Biochemist: The target is a YlbF family regulator from Eubacteriales: MNPYDLAHQLAHALAQSDEYQQFQALKERINADENAKKMVDAYKKEQFKMQAAVLSGKPADPELMENLKRMGLVMQYNQDISAYLMAEYRMNQLMSDIFKILGDAVQIDLGFLENQEG

The starting minibinder is: QRSVEEIFEEPRRHFSLLPERLRRGMERLRRKMIREVKKAGEDNEFLIFLYKHRLYNVFLIVLIHYLSQ

Structural biologist: Both the complexes and the binding outcomes are computed predictions, not measurements.

Biochemist: Would Ile61→Arg, in the binder's third helix, make a stronger or weaker candidate?

Structural biologist: Stronger, the predictions suggest, so it becomes the best design so far. Isoleucine lies against target Gln47 and Gln51, while arginine keeps only Gln51. The contacts don't explain the gain, though a flexible polar side chain may suit these glutamines better.

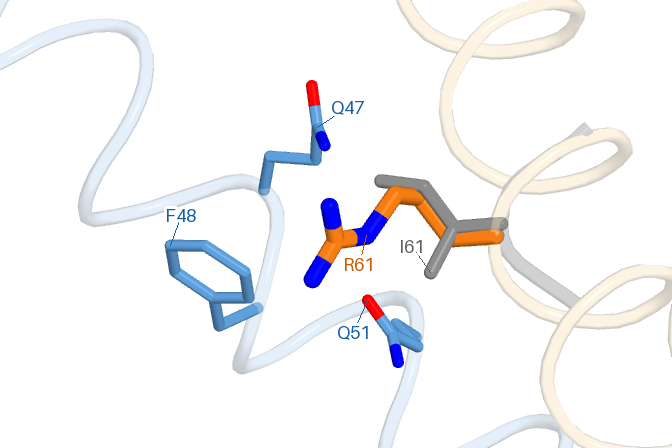
Ile61→Arg beside target Gln47, Phe48 and Gln51, with the old side chain gray, the new one orange and target residues blue. In every panel, a dashed line is a polar contact in that particular model; the description keeps to bonds found in a majority of the models.

Biochemist: Describe the change in predicted affinity from Phe59→Leu, in the same helix.

Structural biologist: It falls, so phenylalanine stays. The ring only grazes target Ser96, and leucine makes no lasting contact. Binder Glu10 and Ala40 also lose their contacts, so the larger side chain may help by supporting the binder's own fold.

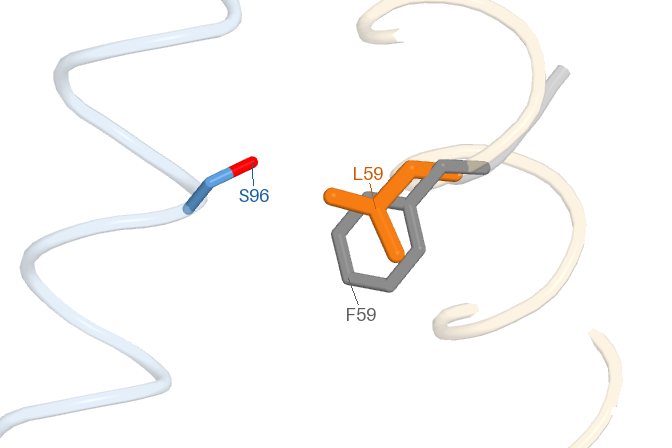
Phe59→Leu with target Ser96.

Biochemist: Is Leu50→Ile, also in helix three, predicted to bind more strongly or weakly than the best design so far?

Structural biologist: Neither, and leucine stays. Both isomers reach target Tyr43 and Leu68, with isoleucine trading Met75 for Gly72. This largely hydrophobic patch seems to accept either shape.

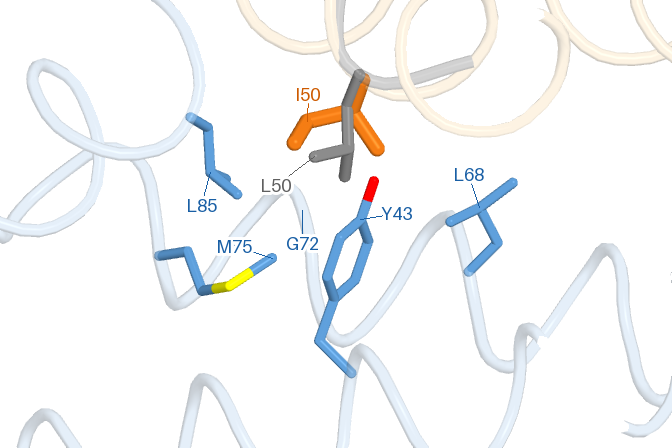
Leu50→Ile among target Tyr43, Leu68, Gly72, Met75 and Leu85.

Biochemist: Would Pro19→Asn/Leu22→Gln/Tyr56→Leu/Leu63→Val make a stronger or weaker candidate?

Structural biologist: It looks equivalent in the predictions and isn't kept. Asn19, in a loop, and Gln22, in helix two, give up contacts with target Glu114 and Leu55 respectively. In helix three, Leu56 keeps target Tyr89 and Gln93 and adds Asn92, while Val63 still meets Phe99. Losses and gains may cancel.

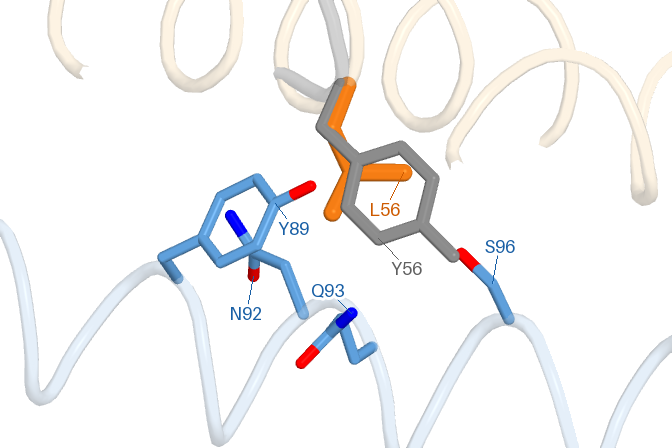
Tyr56→Leu with target Tyr89, Asn92, Gln93 and Ser96.

Biochemist: What happens to predicted affinity with Arg54→Ile, in helix three?

Structural biologist: It rises, and this becomes the best design so far. Arginine hydrogen-bonds to the backbone of target Tyr43 and stretches across Glu46, Gln47, Met50 and Leu68. Isoleucine touches just Tyr43, Gln47 and Leu68, while binder Leu29 now reaches target Met50 and binder His53 bonds to target Gln47. A compact hydrophobic group probably fits here without the cost of partly burying a charge.

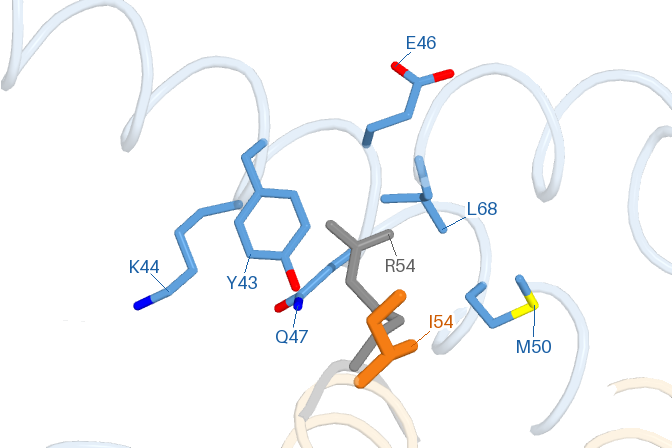
Arg54→Ile with target Tyr43, Lys44, Glu46, Gln47, Met50 and Leu68.

Biochemist: Is Ser16→Asp, in helix one, a stronger or weaker binder in the predictions?

Structural biologist: About on par, so serine stays. Serine brushes target Lys100, whereas aspartate forms a salt bridge with it but also approaches target Asp104. Repulsion may offset the attraction.

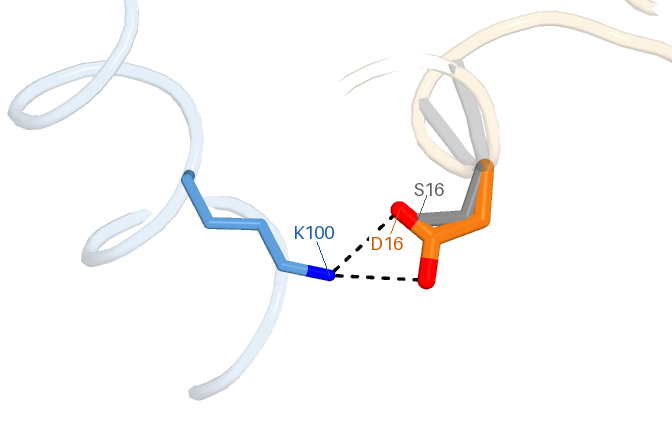
Ser16→Asp with target Lys100.

Biochemist: Would Leu29→Tyr/Leu47→Trp/Asn57→Leu/Tyr66→Leu be a stronger or weaker candidate?

Structural biologist: Neither, by prediction, and the set is dropped. In helix two, Tyr29 extends from target Met50 to Ala53 and Val54 and bonds to the Ala60 backbone. In helix three, Trp47 adds target Gly72 and Leu73. However, Leu57 cannot keep asparagine's hydrogen bonds to target Gln47 and Asn92, and Leu66 loses the bond to the target's Leu110 backbone. Broader packing may merely compensate for those losses.

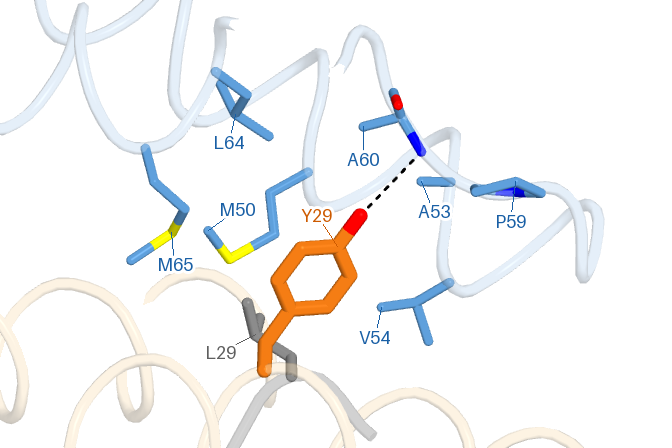
Leu29→Tyr with target Met50, Ala53, Val54, Pro59, Ala60, Leu64 and Met65.

Biochemist: How does predicted affinity respond to Leu60→Ile, in helix three?

Structural biologist: It holds steady, and leucine remains. Both sit against target Asn92, Met95, Ser96 and Phe99, so the position of the branch seems to matter little.

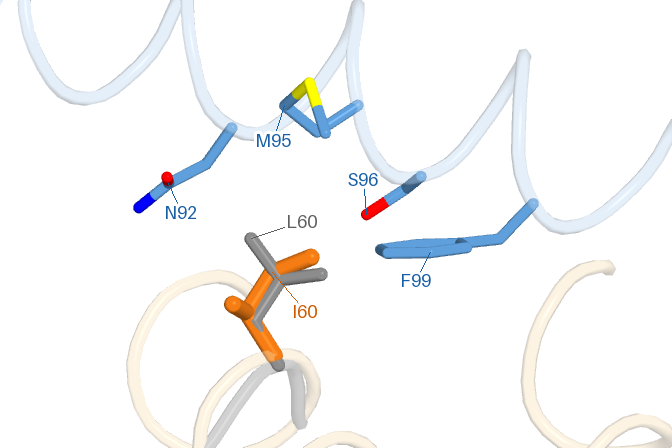
Leu60→Ile among target Asn92, Met95, Ser96 and Phe99.

Biochemist: Is Arg13→Gln, in helix one, expected to be stronger or weaker than the best design so far?

Structural biologist: About level, so arginine stays. It only skims target Lys100, and glutamine settles closer. Arginine's salt bridge to target Asp97 comes and goes between designs, which suggests its charge is dispensable.

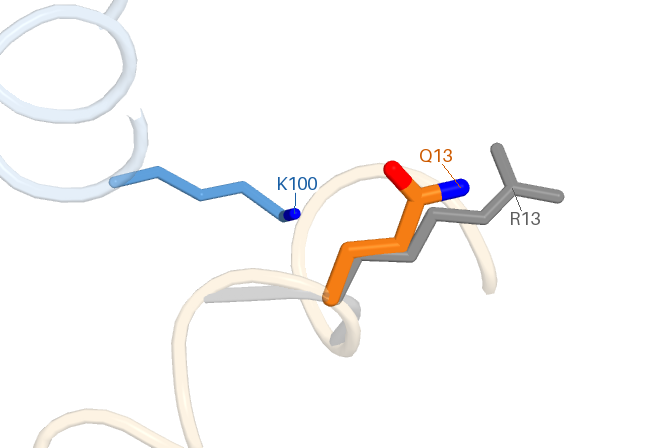
Arg13→Gln with target Lys100.

Biochemist: Would Leu22→Tyr, in helix two, give a stronger or weaker candidate?

Structural biologist: The predictions make it equivalent, and it isn't adopted here. Either side chain rests on target Leu55, so the ring finds no new partner, and binder Arg21 loses its hydrogen bond to the backbone of that leucine.

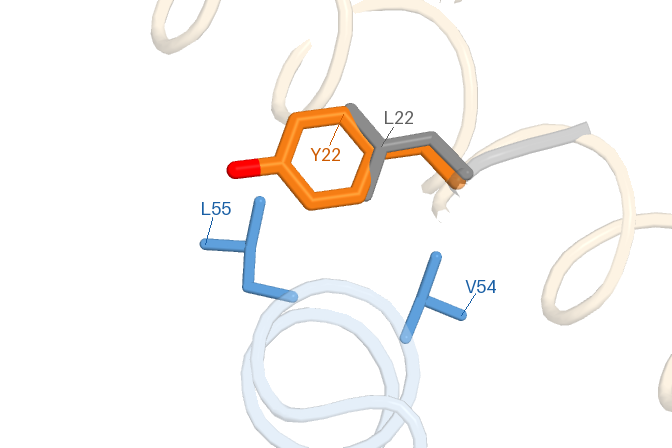
Leu22→Tyr with target Val54 and Leu55.

Biochemist: Describe the effect of Phe46→Tyr, in helix three, on predicted affinity.

Structural biologist: It is essentially unchanged, so phenylalanine stays. Both rings cover target Gly72, Leu73 and Gln76, and tyrosine adds a hydrogen bond to the Gly72 backbone. That bond may only replace those the groups would make with water.

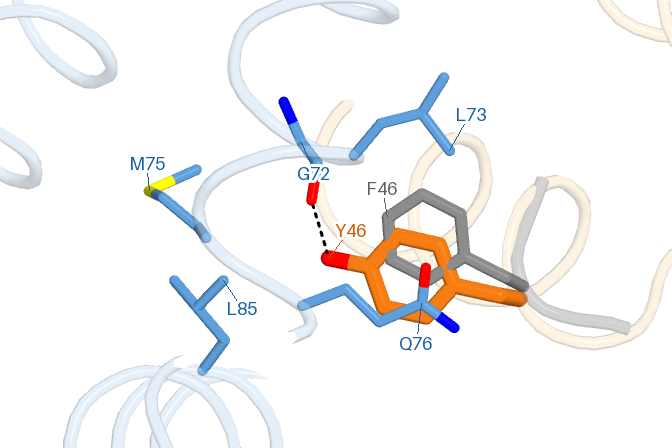
Phe46→Tyr with target Gly72, Leu73, Met75, Gln76 and Leu85.

Biochemist: Is Glu20→Leu, in helix two, modelled as a stronger or weaker binder?

Structural biologist: Neither, and glutamate remains. Neither side chain engages the target consistently, so the added hydrophobic surface probably has nothing to bury itself against.

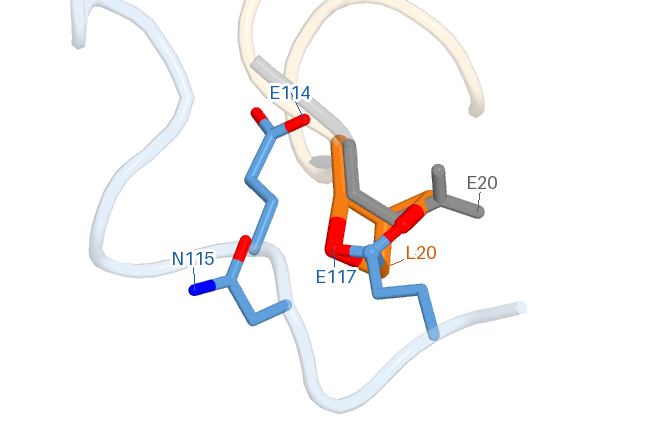
Glu20→Leu with target Glu114, Asn115 and Glu117.

Biochemist: Would Arg61→Gln, in helix three, be a stronger or weaker candidate?

Structural biologist: It is predicted to be equivalent, and arginine is retained. Glutamine keeps the contact with target Gln51, although binder His53 and Asn57 lose hydrogen bonds to target Gln47 and Asn92 respectively. Arginine's advantage over isoleucine may therefore come from polarity or shape rather than charge.

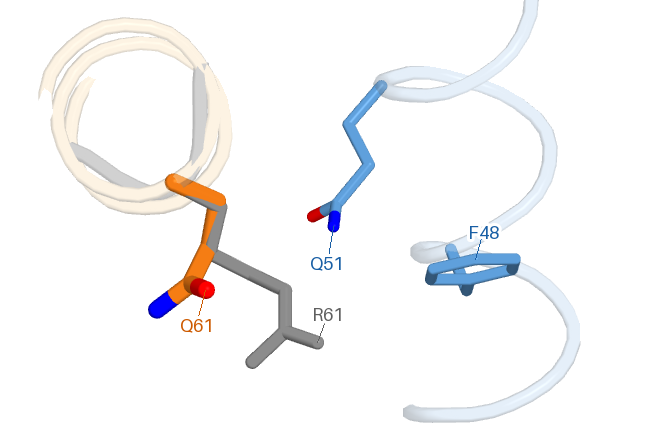
Arg61→Gln with target Phe48 and Gln51.

Biochemist: What does Lys52→Leu/His53→Asn/Ile54→Lys/Leu60→Phe, all in helix three, do to predicted affinity?

Structural biologist: It falls, and the set is discarded. Leu52 loses lysine's hydrogen bond to target Tyr89. Asn53 keeps a bond to target Glu88 and finds others, but gives up histidine's bonds to Tyr43 and Gln47. Phe60 keeps target Met95 and Phe99 but leaves Asn92 and Ser96. Lys54 returns a charge to the site beside target Tyr43 and Leu68, where arginine fares worse than isoleucine. That is a plausible cost, but no single replacement can be blamed.

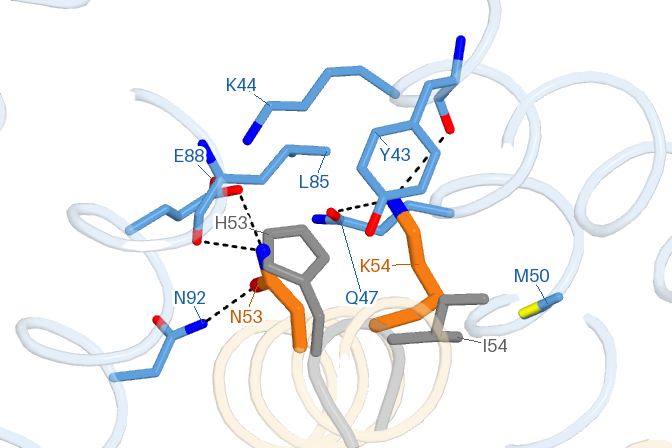
His53→Asn/Ile54→Lys with target Tyr43, Lys44, Gln47, Met50, Leu85, Glu88 and Asn92.

Biochemist: Is Tyr66→His, late in helix three, predicted to be stronger or weaker than the best design so far?

Structural biologist: On par, so tyrosine stays. Each ring leans on target Leu110 and hydrogen-bonds to its backbone, so the smaller one apparently does the same job.

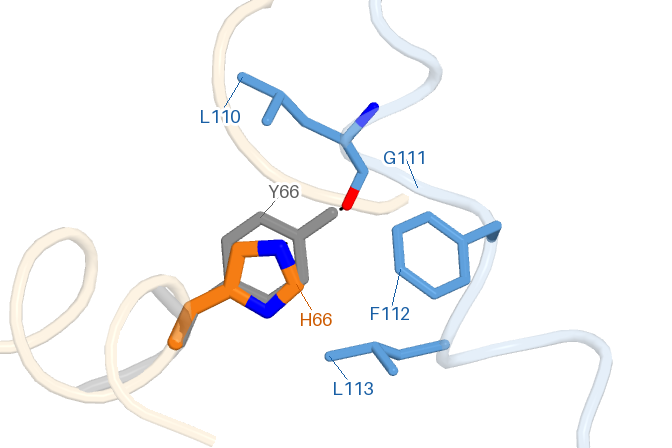
Tyr66→His with target Leu110, Gly111, Phe112 and Leu113.

Biochemist: Would His14→Tyr/Leu22→Tyr/Glu36→Asp/Asn57→Ser make a stronger or weaker candidate?

Structural biologist: Stronger, by prediction, and it becomes the best design so far. In helix one, Tyr14 keeps histidine's contacts with target Ser96 and Lys100 and its bond to Asp97, and now lies against Asp97 too. Nearby, binder Arg13 gains a salt bridge to target Asp97, and binder Ser16 a bond to target Lys100. In helix two, Tyr22 adds target Val54, while Asp36 leaves Met65 and sits near the similarly negative Glu66. In helix three, Ser57 keeps the bond to target Asn92 but releases Gln47.

A closer fit along helix one could explain the gain, but the credit can't be assigned. Only Leu22→Tyr has appeared alone, and it makes no clear difference there.

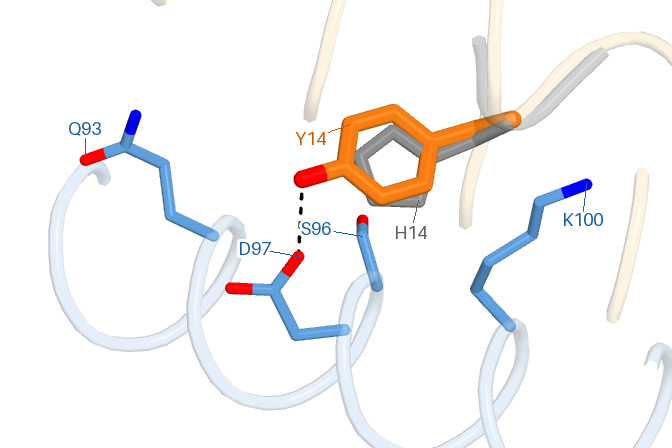
His14→Tyr with target Gln93, Ser96, Asp97 and Lys100.

Biochemist: Describe the change in predicted affinity from Phe46→Gln, in helix three.

Structural biologist: It holds steady, and phenylalanine remains. Glutamine gives up target Gly72 and Leu73 but stays against Gln76, bonding to it through the binder's backbone. An aromatic ring seems optional here.

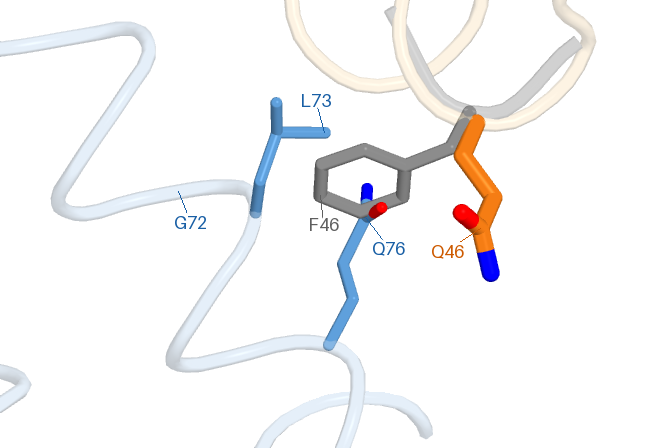
Phe46→Gln with target Gly72, Leu73 and Gln76.

Biochemist: Is Ile54→Val, in that helix, expected to bind more strongly or weakly?

Structural biologist: About the same, so isoleucine stays. The shorter valine loses target Gln47 but keeps Tyr43 and Leu68, supporting the idea that a compact hydrophobic group against that pair is enough.

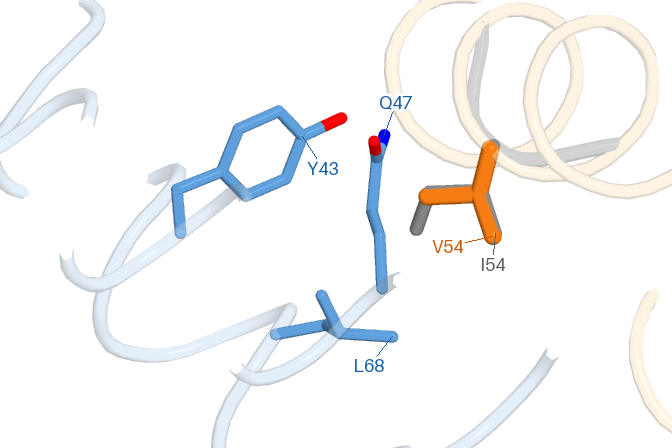
Ile54→Val with target Tyr43, Gln47 and Leu68.

Biochemist: Would Val62→Thr, also in helix three, be a stronger or weaker candidate?

Structural biologist: Neither, the predictions say, and valine is kept. It nestles against target Val54 and Leu55, whereas the similarly shaped but polar threonine only brushes them and Gln51. The contacts don't explain why this loosening is tolerated.

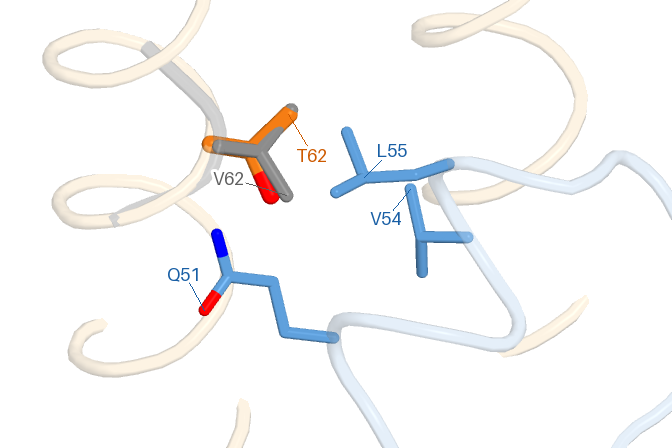
Val62→Thr with target Gln51, Val54 and Leu55.

Biochemist: Which design is best overall?

Structural biologist: The one carrying His14→Tyr/Leu22→Tyr/Glu36→Asp/Arg54→Ile/Asn57→Ser/Ile61→Arg. It is predicted to bind far better than the start, with a confidently modelled interface. Its sequence is: QRSVEEIFEEPRRYFSLLPERYRRGMERLRRKMIRDVKKAGEDNEFLIFLYKHILYSVFLRVLIHYLSQ

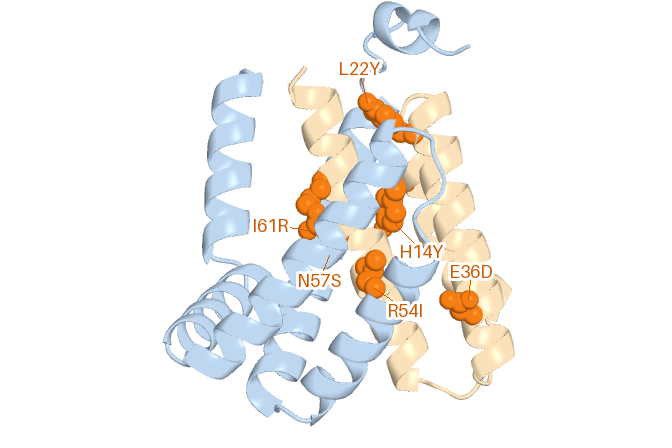
The whole final complex, with the target pale blue, the binder pale orange and side chains that differ from the start as orange spheres.

Biochemist: So what does this target want from a binder?

Structural biologist: The predictions favor an interface carried mainly by the binder's third helix, with hydrophobic side chains at 50 and 54 against target Tyr43, at 49 against Leu85, Met86 and Tyr89, and at 60 and 63 against Phe99. Position 54 does best with a compact one, isoleucine or valine. Among these sit polar residues: binder His53 bonds to target Tyr43, Gln47 and Glu88, and binder Ser57 to target Asn92, while 61 prefers arginine or glutamine beside target Gln51.

On the flanks, binder Tyr14 and its neighbors engage target Asp97 and Lys100, and binder Tyr22 and Met26 cover target Val54, though their individual contributions are unresolved. Positions 46 and 66 tolerate some variety.

The predictions argue against a long positive side chain at 54, isoleucine at 61, and shrinking binder Phe59 to leucine, even though it hardly meets the target. They also give little reward for an extra hydrogen bond at 46, a salt bridge at 16 near another negative charge, or hydrophobic surface at 20 with no partner.